The target is a thioesterase from Niveibacterium.

Target sequence: MSQAFSGEAAWLLDQVESALGALRAAVAPDCLRLGDAQIQIERSLPRGGDVEHHWTISESGRAGLRVAAYLAERNDPRPAVRISLTYVISDPLSGKPSLLDAERLARLNSLRA

Starting minibinder sequence: MSLDELYKKAKEEVVEIVENSDKPRKDLEELVKRLSKETGYKFYLEQGPYADGDYKLVIIDVEEKGKKSIFLFFIPVN

Predicted starting complex, target first:
């Protein structure tokens, strides 16, 4: 699978997205489709080193959500990279935007605390 | 203009083109050229697969005072 953008940006996104299992579970069977990302790099992160990630849901609704995250080295807790993500809820069969029902929205909102 | 303001403005212009243009590829190419010239930052338009199909990816790579910001907009082209 080839990447269309820089290897650093792709790797940083992979680090954050790999940590979002609870979000993906909360919206299942619909998917989270990444609509946009803003990445702010304060310091480089080593590709081979342990990277700690922290994320929160900064906005949520029936049609989508935003994630605010940061990445840090295990031995340096200061955020090295800050990442904002906007996701659209999408139907896995059609790929078109869809809306969460009340129960899934409640599950998503319970993750914001 | 701050980088956060630039990001919001760029996002608004990308969304308008995607939703309203009859030639979105051409308009996005012109947008990245204009913003690059106006701001002095490097704006790029790349195309390729990502996740759920073929997407046009707008990559805006901004570096200012030793800090690097990357804006990514994933645009379906279907």
């Amino acid at each position: 699978m080839s990447q269309a953008f820089s290897g650093e940006a792709a790797w940083l996104l992979d680090q954050v997205e790999s940590a979002l299992g609870a979000l993906r579970a909360a919206v299942a069977p619909d998917c989270l489709r990444l609509g946009d990302a803003q990445i702010q790099i304060e310091r480089s992160l080593p590709r081979g080193g342990d990277v700690e990630h922290h994320w929160t849901i900064s906005e949520s609704g029936r049609a989508g959500l935003r994630v605010a995250a940061y990445l840090a080295e295990r031995n340096d807790p200061r955020p090295a990279v800050r990442i904002s993500l906007t996701y659209v809820i999408s139907d896995p069969l059609s790929g078109k935007p869809s809306l969460l029902d009340a129960e899934r929205l409640a599950r998503l909102n319970s993750l914001r605390a | 203009m701050s980088l956060d303001e630039l990001y919001k403005k760029a996002k608004e212009e990308v969304v308008e083109i995607v939703e309203n243009s009859d030639k979105p590829r051409k308009d996005l190419e012109e947008l990245v050229k204009r913003l690059s010239k106006e701001t002095g930052y490097k704006f790029y338009l790349e195309q390729g697969p990502y996740a759920d199909g073929d997407y046009k990816l707008v990559i805006i790579d901004v570096e200012e005072k030793g800090k690097k910001s990357i804006f990514l907009f994933f645009i379906p082209v279907n």

All structures and binding outcomes here are computed predictions, and none has been tested by experiment.

Mutating binder isoleucine 70 to aspartate and phenylalanine 71 to leucine pushes predicted binding sharply downward. In the starting design, the first baseline, Ile70 touches target Ala9 and pairs its backbone with target Ile39, while Phe71 rests against target Gln38. The candidate cannot be placed reliably. A charge in nonpolar surroundings is a plausible cause, though neither mutation is tested alone.

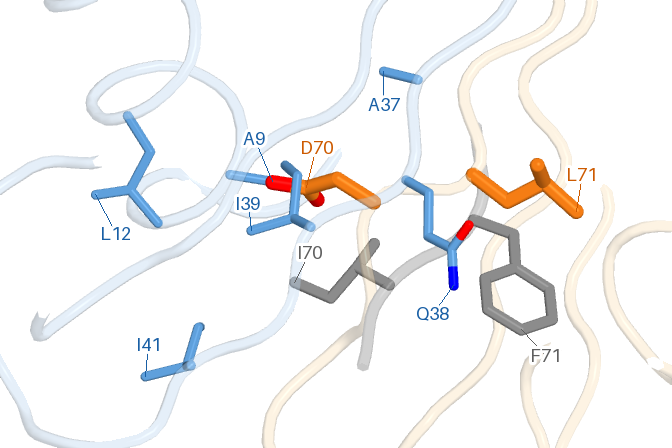
Isoleucine 70 to aspartate and phenylalanine 71 to leucine, overlaid on the baseline pose near target Ala9, Gln38 and Ile39, with old side chains gray, new ones orange and target residues blue. The close-ups each come from a single predicted structure, whose polar contacts are dashed; the discussion ignores those that don't recur across predictions.

Were the binder to take on glutamine 47 to asparagine and isoleucine 70 to tryptophan, the predicted result would be a large improvement in binding. Gln47 has no lasting partner, whereas Asn47 hydrogen-bonds to the backbone of target Ala4. Trp70 keeps the strand pairing and spreads across target Glu8, Ala9, Ile39 and Ile41, probably burying more nonpolar surface between the target's helix and strand. Both mutations enter the baseline.

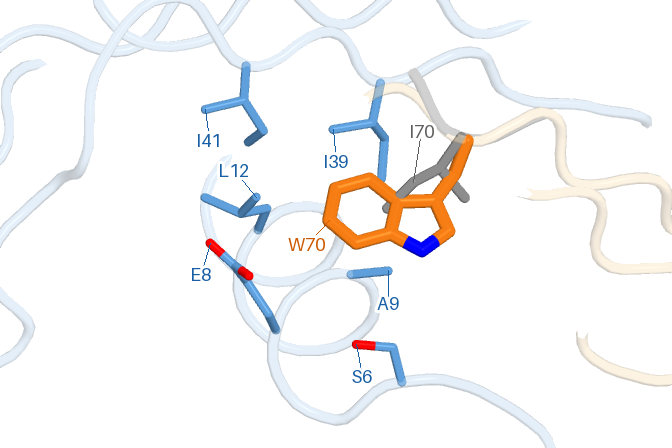
Isoleucine 70 to tryptophan, with target Glu8, Ala9, Ile39 and Ile41.

Changing lysine 11 to asparagine and tyrosine 55 to arginine is predicted to be highly detrimental relative to the baseline. Lys11, on the binder's first helix, forms a salt bridge with target Asp36, while Tyr55 only grazes target Arg33. No dependable complex emerges. Either the missing salt bridge or a new positive charge near Arg33 could be responsible.

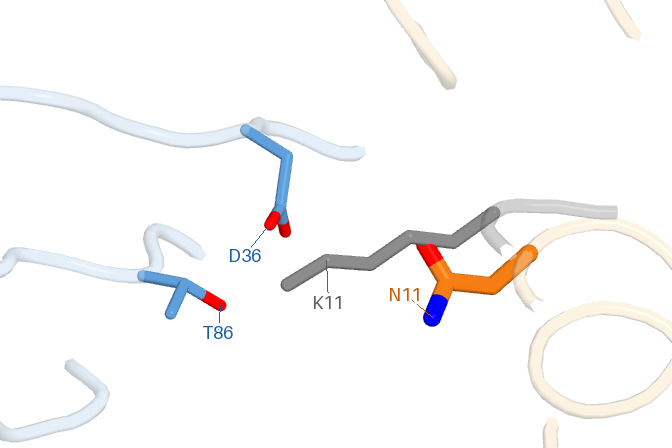
Lysine 11 to asparagine, overlaid on the baseline pose beside target Asp36 and Thr86.

In terms of predicted binding, lysine 67 to glycine makes the binder far inferior to the baseline. The salt bridge from Lys67 to target Glu42 disappears, and Gly67 finds no stable contact. Glycine may also loosen the binder's fourth strand, which pairs with the target.

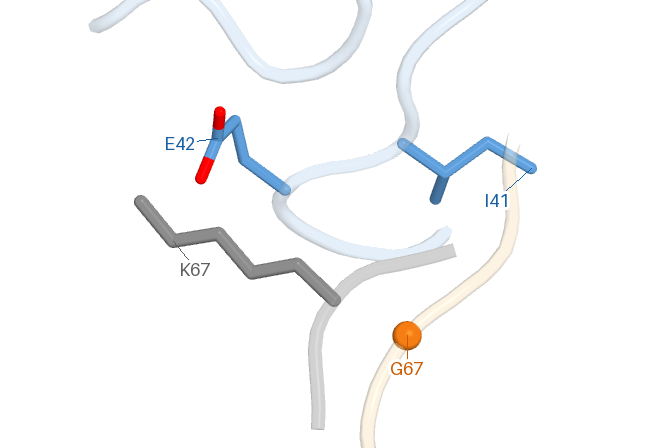
Lysine 67 to glycine, with target Ile41 and Glu42.

The candidate carrying tyrosine 50 to arginine and phenylalanine 71 to histidine shows a large loss of predicted affinity. Position 50 trades contact with target Ala4 for a salt bridge to target Glu17, and His71 adds a hydrogen bond to target Gln38. However, binder Leu3 leaves target Gln40 and binder Tyr7 leaves target Ala37. The new polar bonds apparently do not compensate for the packing lost.

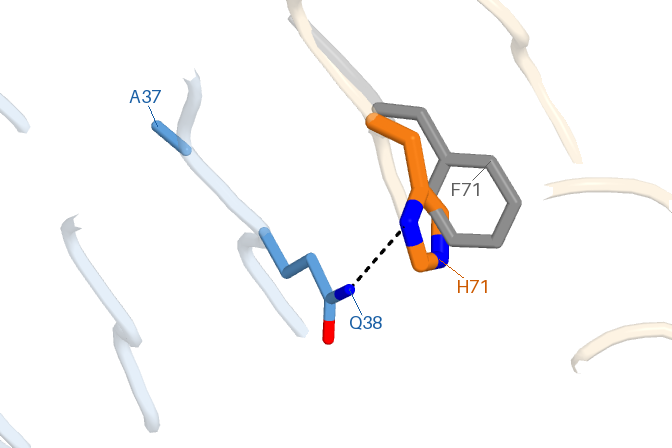
Phenylalanine 71 to histidine, with target Ala37 and Gln38.

Evaluated together, phenylalanine 71 to methionine and leucine 72 to methionine greatly hurt modelled binding. Met72 extends beyond target Ala37 to Phe5, Ala9 and Ile39, but Met71 gives up target Gln38 and only brushes Ala37. Losing the ring, or immobilizing flexible side chains, may outweigh the wider reach.

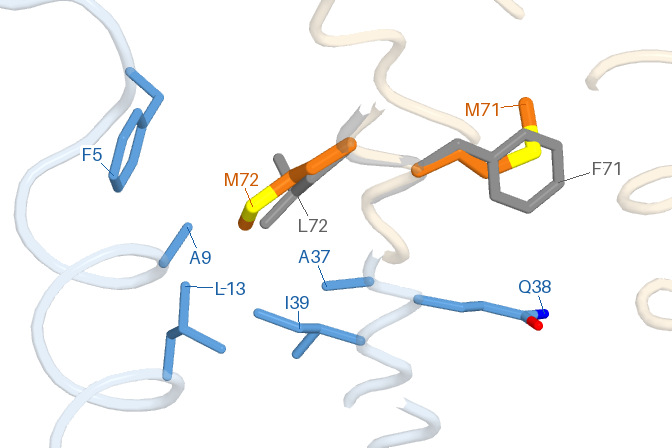
Leucine 72 and phenylalanine 71 to methionine, with target Phe5, Ala9, Ala37, Gln38 and Ile39.

Mutating tyrosine 7 to phenylalanine moves predicted binding upward. The ring, on the first helix, still lies across target Asp36, Ala37 and Gln38, but the hydrogen bonds to Asp36 and the Ala37 backbone are gone. Those bonds may not have repaid the cost of stripping water from the hydroxyl. Phe7 joins Asn47 and Trp70 in the baseline.

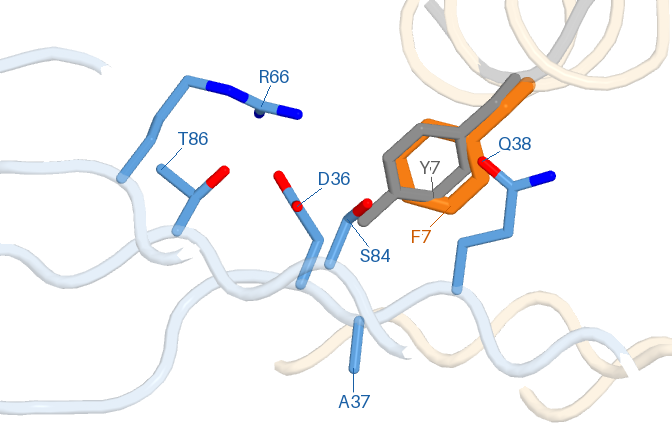
Tyrosine 7 to phenylalanine, with target Asp36, Ala37 and Gln38.

Were tryptophan 70 changed to isoleucine and phenylalanine 74 to alanine, the expected result would be a large loss of binding. Ile70 no longer reaches target Glu8, and Ala74 keeps its backbone bond to target Gly35 but no longer covers that residue. The binder settles differently, and its first helix loses contacts. Shrinking both side chains probably leaves the paired strand poorly anchored.

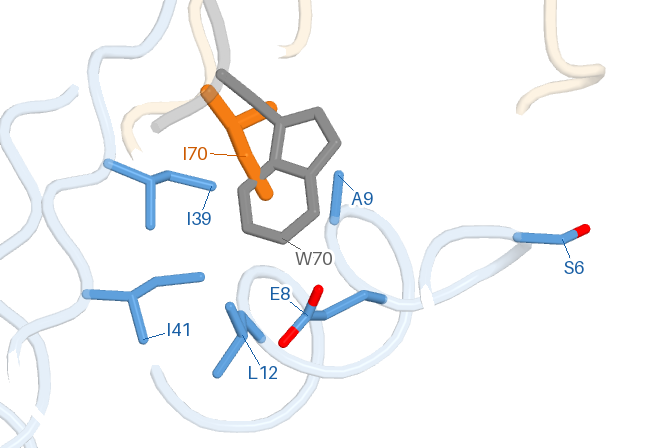
Tryptophan 70 to isoleucine, with target Glu8, Ala9, Ile39 and Ile41.

Changing leucine 3 to phenylalanine and isoleucine 59 to lysine is likely detrimental to predicted binding. Phe3 retains target Gln40 and adds Gln38. On the binder's third strand, however, Ile59 sits against target Ala4 and Phe5, whereas Lys59 merely skims target Ser6 and Ala9. A charge may suit this nonpolar patch poorly, but the two effects cannot be separated.

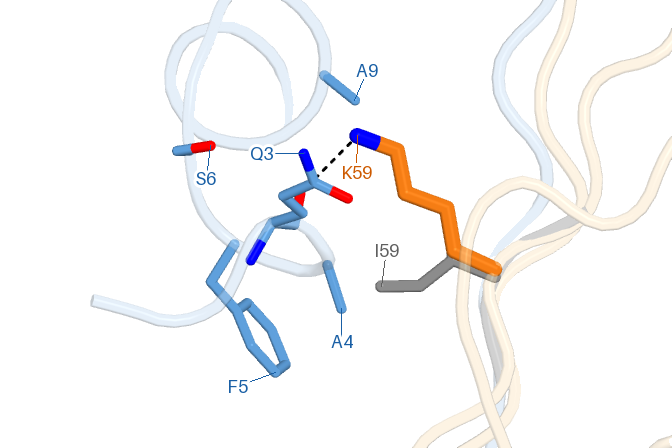
Isoleucine 59 to lysine, with target Ala4, Phe5, Ser6 and Ala9.

For predicted binding, proline 76 to tyrosine leaves the binder far inferior to the baseline. Neither residue touches the target consistently, so local contacts do not explain the result. Binder Leu3, Phe7 and Lys11 all lose contacts, suggesting an indirect effect on the binder's shape.

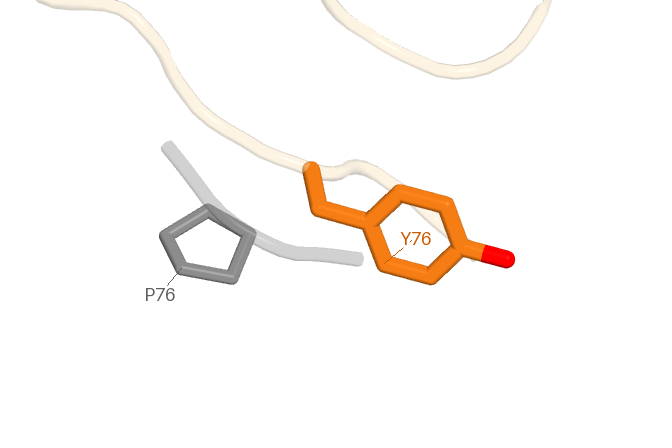
Proline 76 to tyrosine, with no target residue near enough to draw.

The candidate with tyrosine 50 to lysine and phenylalanine 74 to alanine gives a steep drop in predicted affinity. Lys50 abandons target Ala4 and makes only glancing contact with target Asp14, while Ala74 stops covering target Gly35. The binder repositions, and its Phe7 loses target Ala37 and Gln38. Either missing ring could contribute.

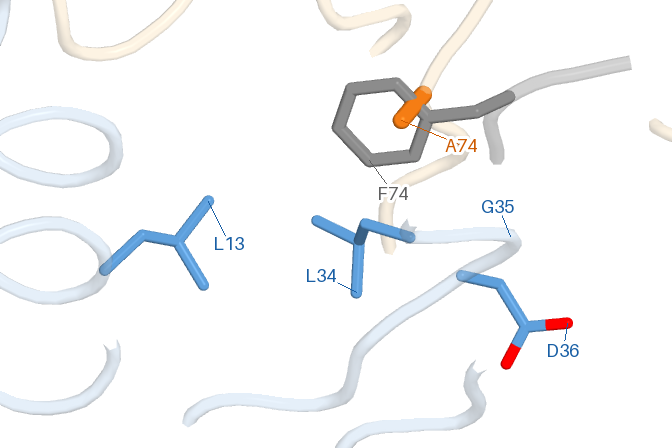
Phenylalanine 74 to alanine, with target Leu34 and Gly35.

Evaluated alone, leucine 72 to valine severely hurts modelled binding. Val72 keeps both the backbone bond and the side-chain contact with target Ala37, and it adds target Phe5. The contacts therefore do not account for the loss, although the shorter, beta-branched side chain may fit less well.

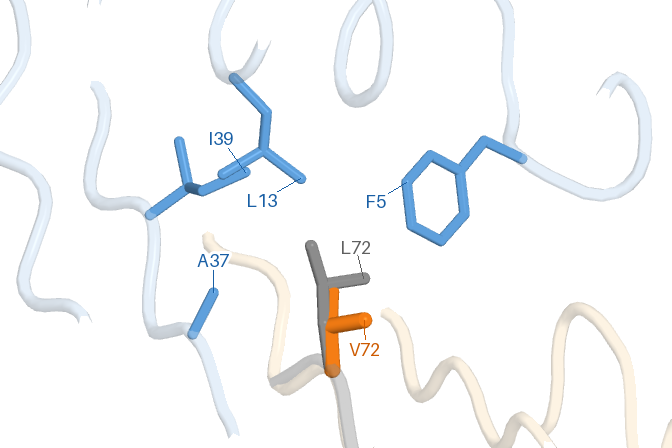
Leucine 72 to valine, with target Phe5 and Ala37.

Combining leucine 72 to valine with phenylalanine 74 to alanine sends predicted binding downward. Val72 again meets target Phe5 and Ala37, while Ala74 stays with target Gly35 but loses Leu34. The decline is milder than with Val72 alone, for no reason clear from the contacts, so these effects do not seem to add simply.

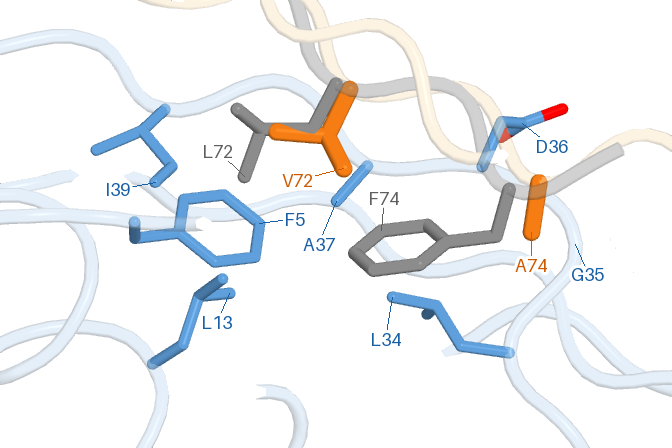
Leucine 72 to valine and phenylalanine 74 to alanine, with target Phe5, Leu34, Gly35 and Ala37.

If the binder took on phenylalanine 73 to leucine, the predicted result would be weaker binding. Phe73 lies against target Asp36, whereas Leu73 makes only marginal contact with Gly35 and Asp36. Binder Phe7 also loses target Ala37, so the larger ring may help support the helix over the target's strand.

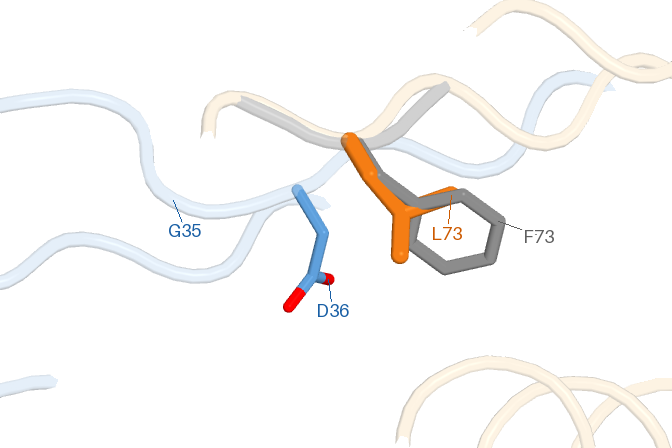
Phenylalanine 73 to leucine, with target Gly35 and Asp36.

Mutating lysine 11 to alanine and leucine 72 to phenylalanine is expected to be very damaging to binding. The model finds no reliable arrangement for this candidate. Alanine cannot form the salt bridge to target Asp36, and phenylalanine may crowd the space that leucine occupies beside target Ala37. Neither effect is isolated.

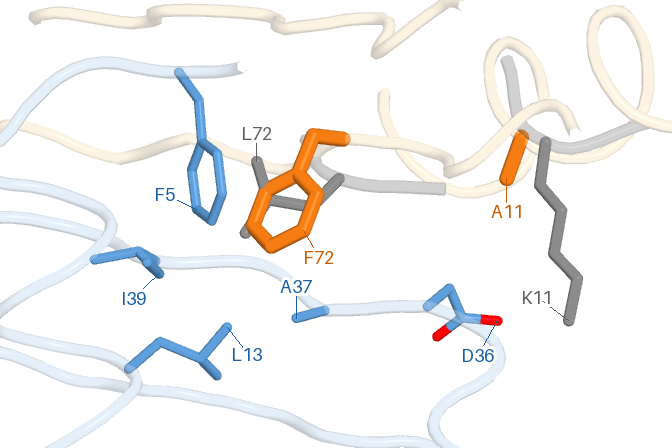
Leucine 72 to phenylalanine and lysine 11 to alanine, overlaid on the baseline pose near target Asp36 and Ala37.

In predicted binding, tryptophan 70 to isoleucine on its own puts the binder far below the baseline. The backbone bond to target Ile39 survives, but side-chain contact with target Glu8, Ala9, Ile39 and Ile41 gives way to contact with Phe5. This reversion isolates the value of Trp70, presumably its broad nonpolar coverage, while the contribution of Asn47 remains untested.

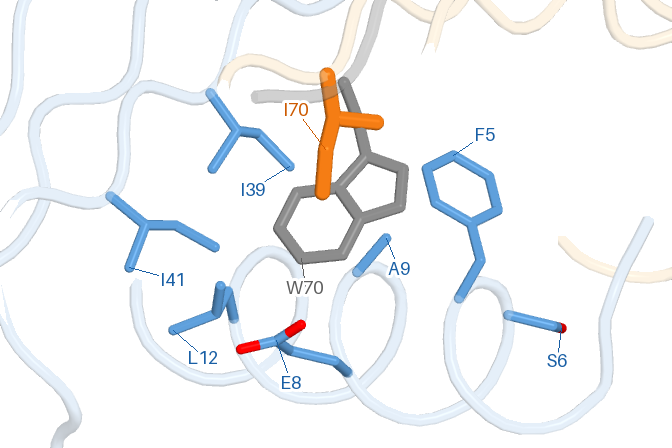
Tryptophan 70 to isoleucine, with target Phe5, Glu8, Ala9, Ile39 and Ile41.

The candidate with phenylalanine 74 to leucine loses predicted affinity. Leu74 retains the contacts with target Leu34 and Gly35, including the backbone bond, and binder Glu46 loses some contact with target Ser6. These contacts explain little, though a flat ring may lie better over a glycine.

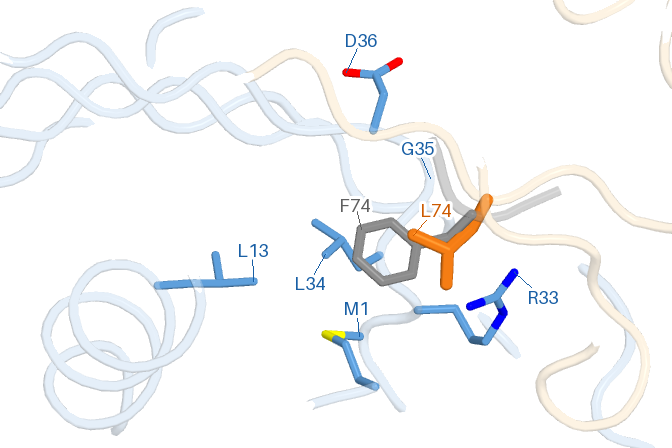
Phenylalanine 74 to leucine, with target Leu34 and Gly35.

The best design overall carries tyrosine 7 to phenylalanine, glutamine 47 to asparagine and isoleucine 70 to tryptophan. Its interface is modelled with confidence, and it is predicted to bind far better than the starting design.

Final sequence: MSLDELFKKAKEEVVEIVENSDKPRKDLEELVKRLSKETGYKFYLENGPYADGDYKLVIIDVEEKGKKSWFLFFIPVN

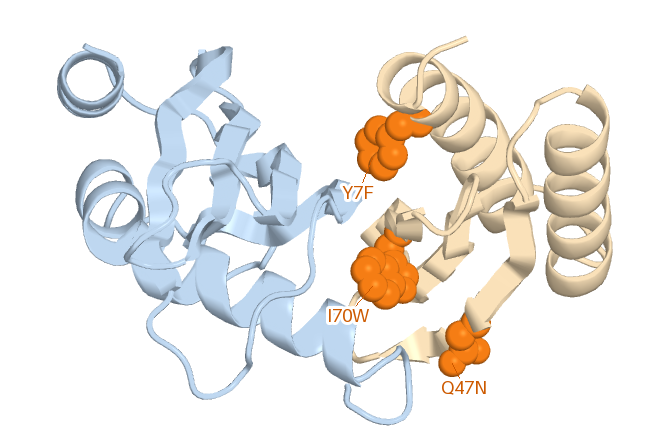
The final complex, with the target pale blue, the binder pale orange and side chains that differ from the start as orange spheres.

For this target, the predictions favor a binder strand that pairs through positions 68, 70, 72 and 74 with the backbone of target Ile41, Ile39, Ala37 and Gly35. Backbone pairing alone appears insufficient. Along that strand, the preferred side chains are tryptophan at 70, leucine at 72 and phenylalanine at 73 and 74, with phenylalanine at 71 supported only by paired mutations. On the helix, phenylalanine is favored over tyrosine at 7.

The predictions also favor lysine at binder position 67 opposite target Glu42 and, less certainly, lysine at 11 opposite target Asp36. Binder Asn47, Tyr50 and Ile59 meet the target around Ala4 and Phe5 and seem worth retaining, although none is tested alone. The changes to avoid are shrinking the strand's large side chains, placing charges against nonpolar patches and exchanging packing for polar bonds. Binder Pro76 is also best kept, even though it makes no lasting contact with the target.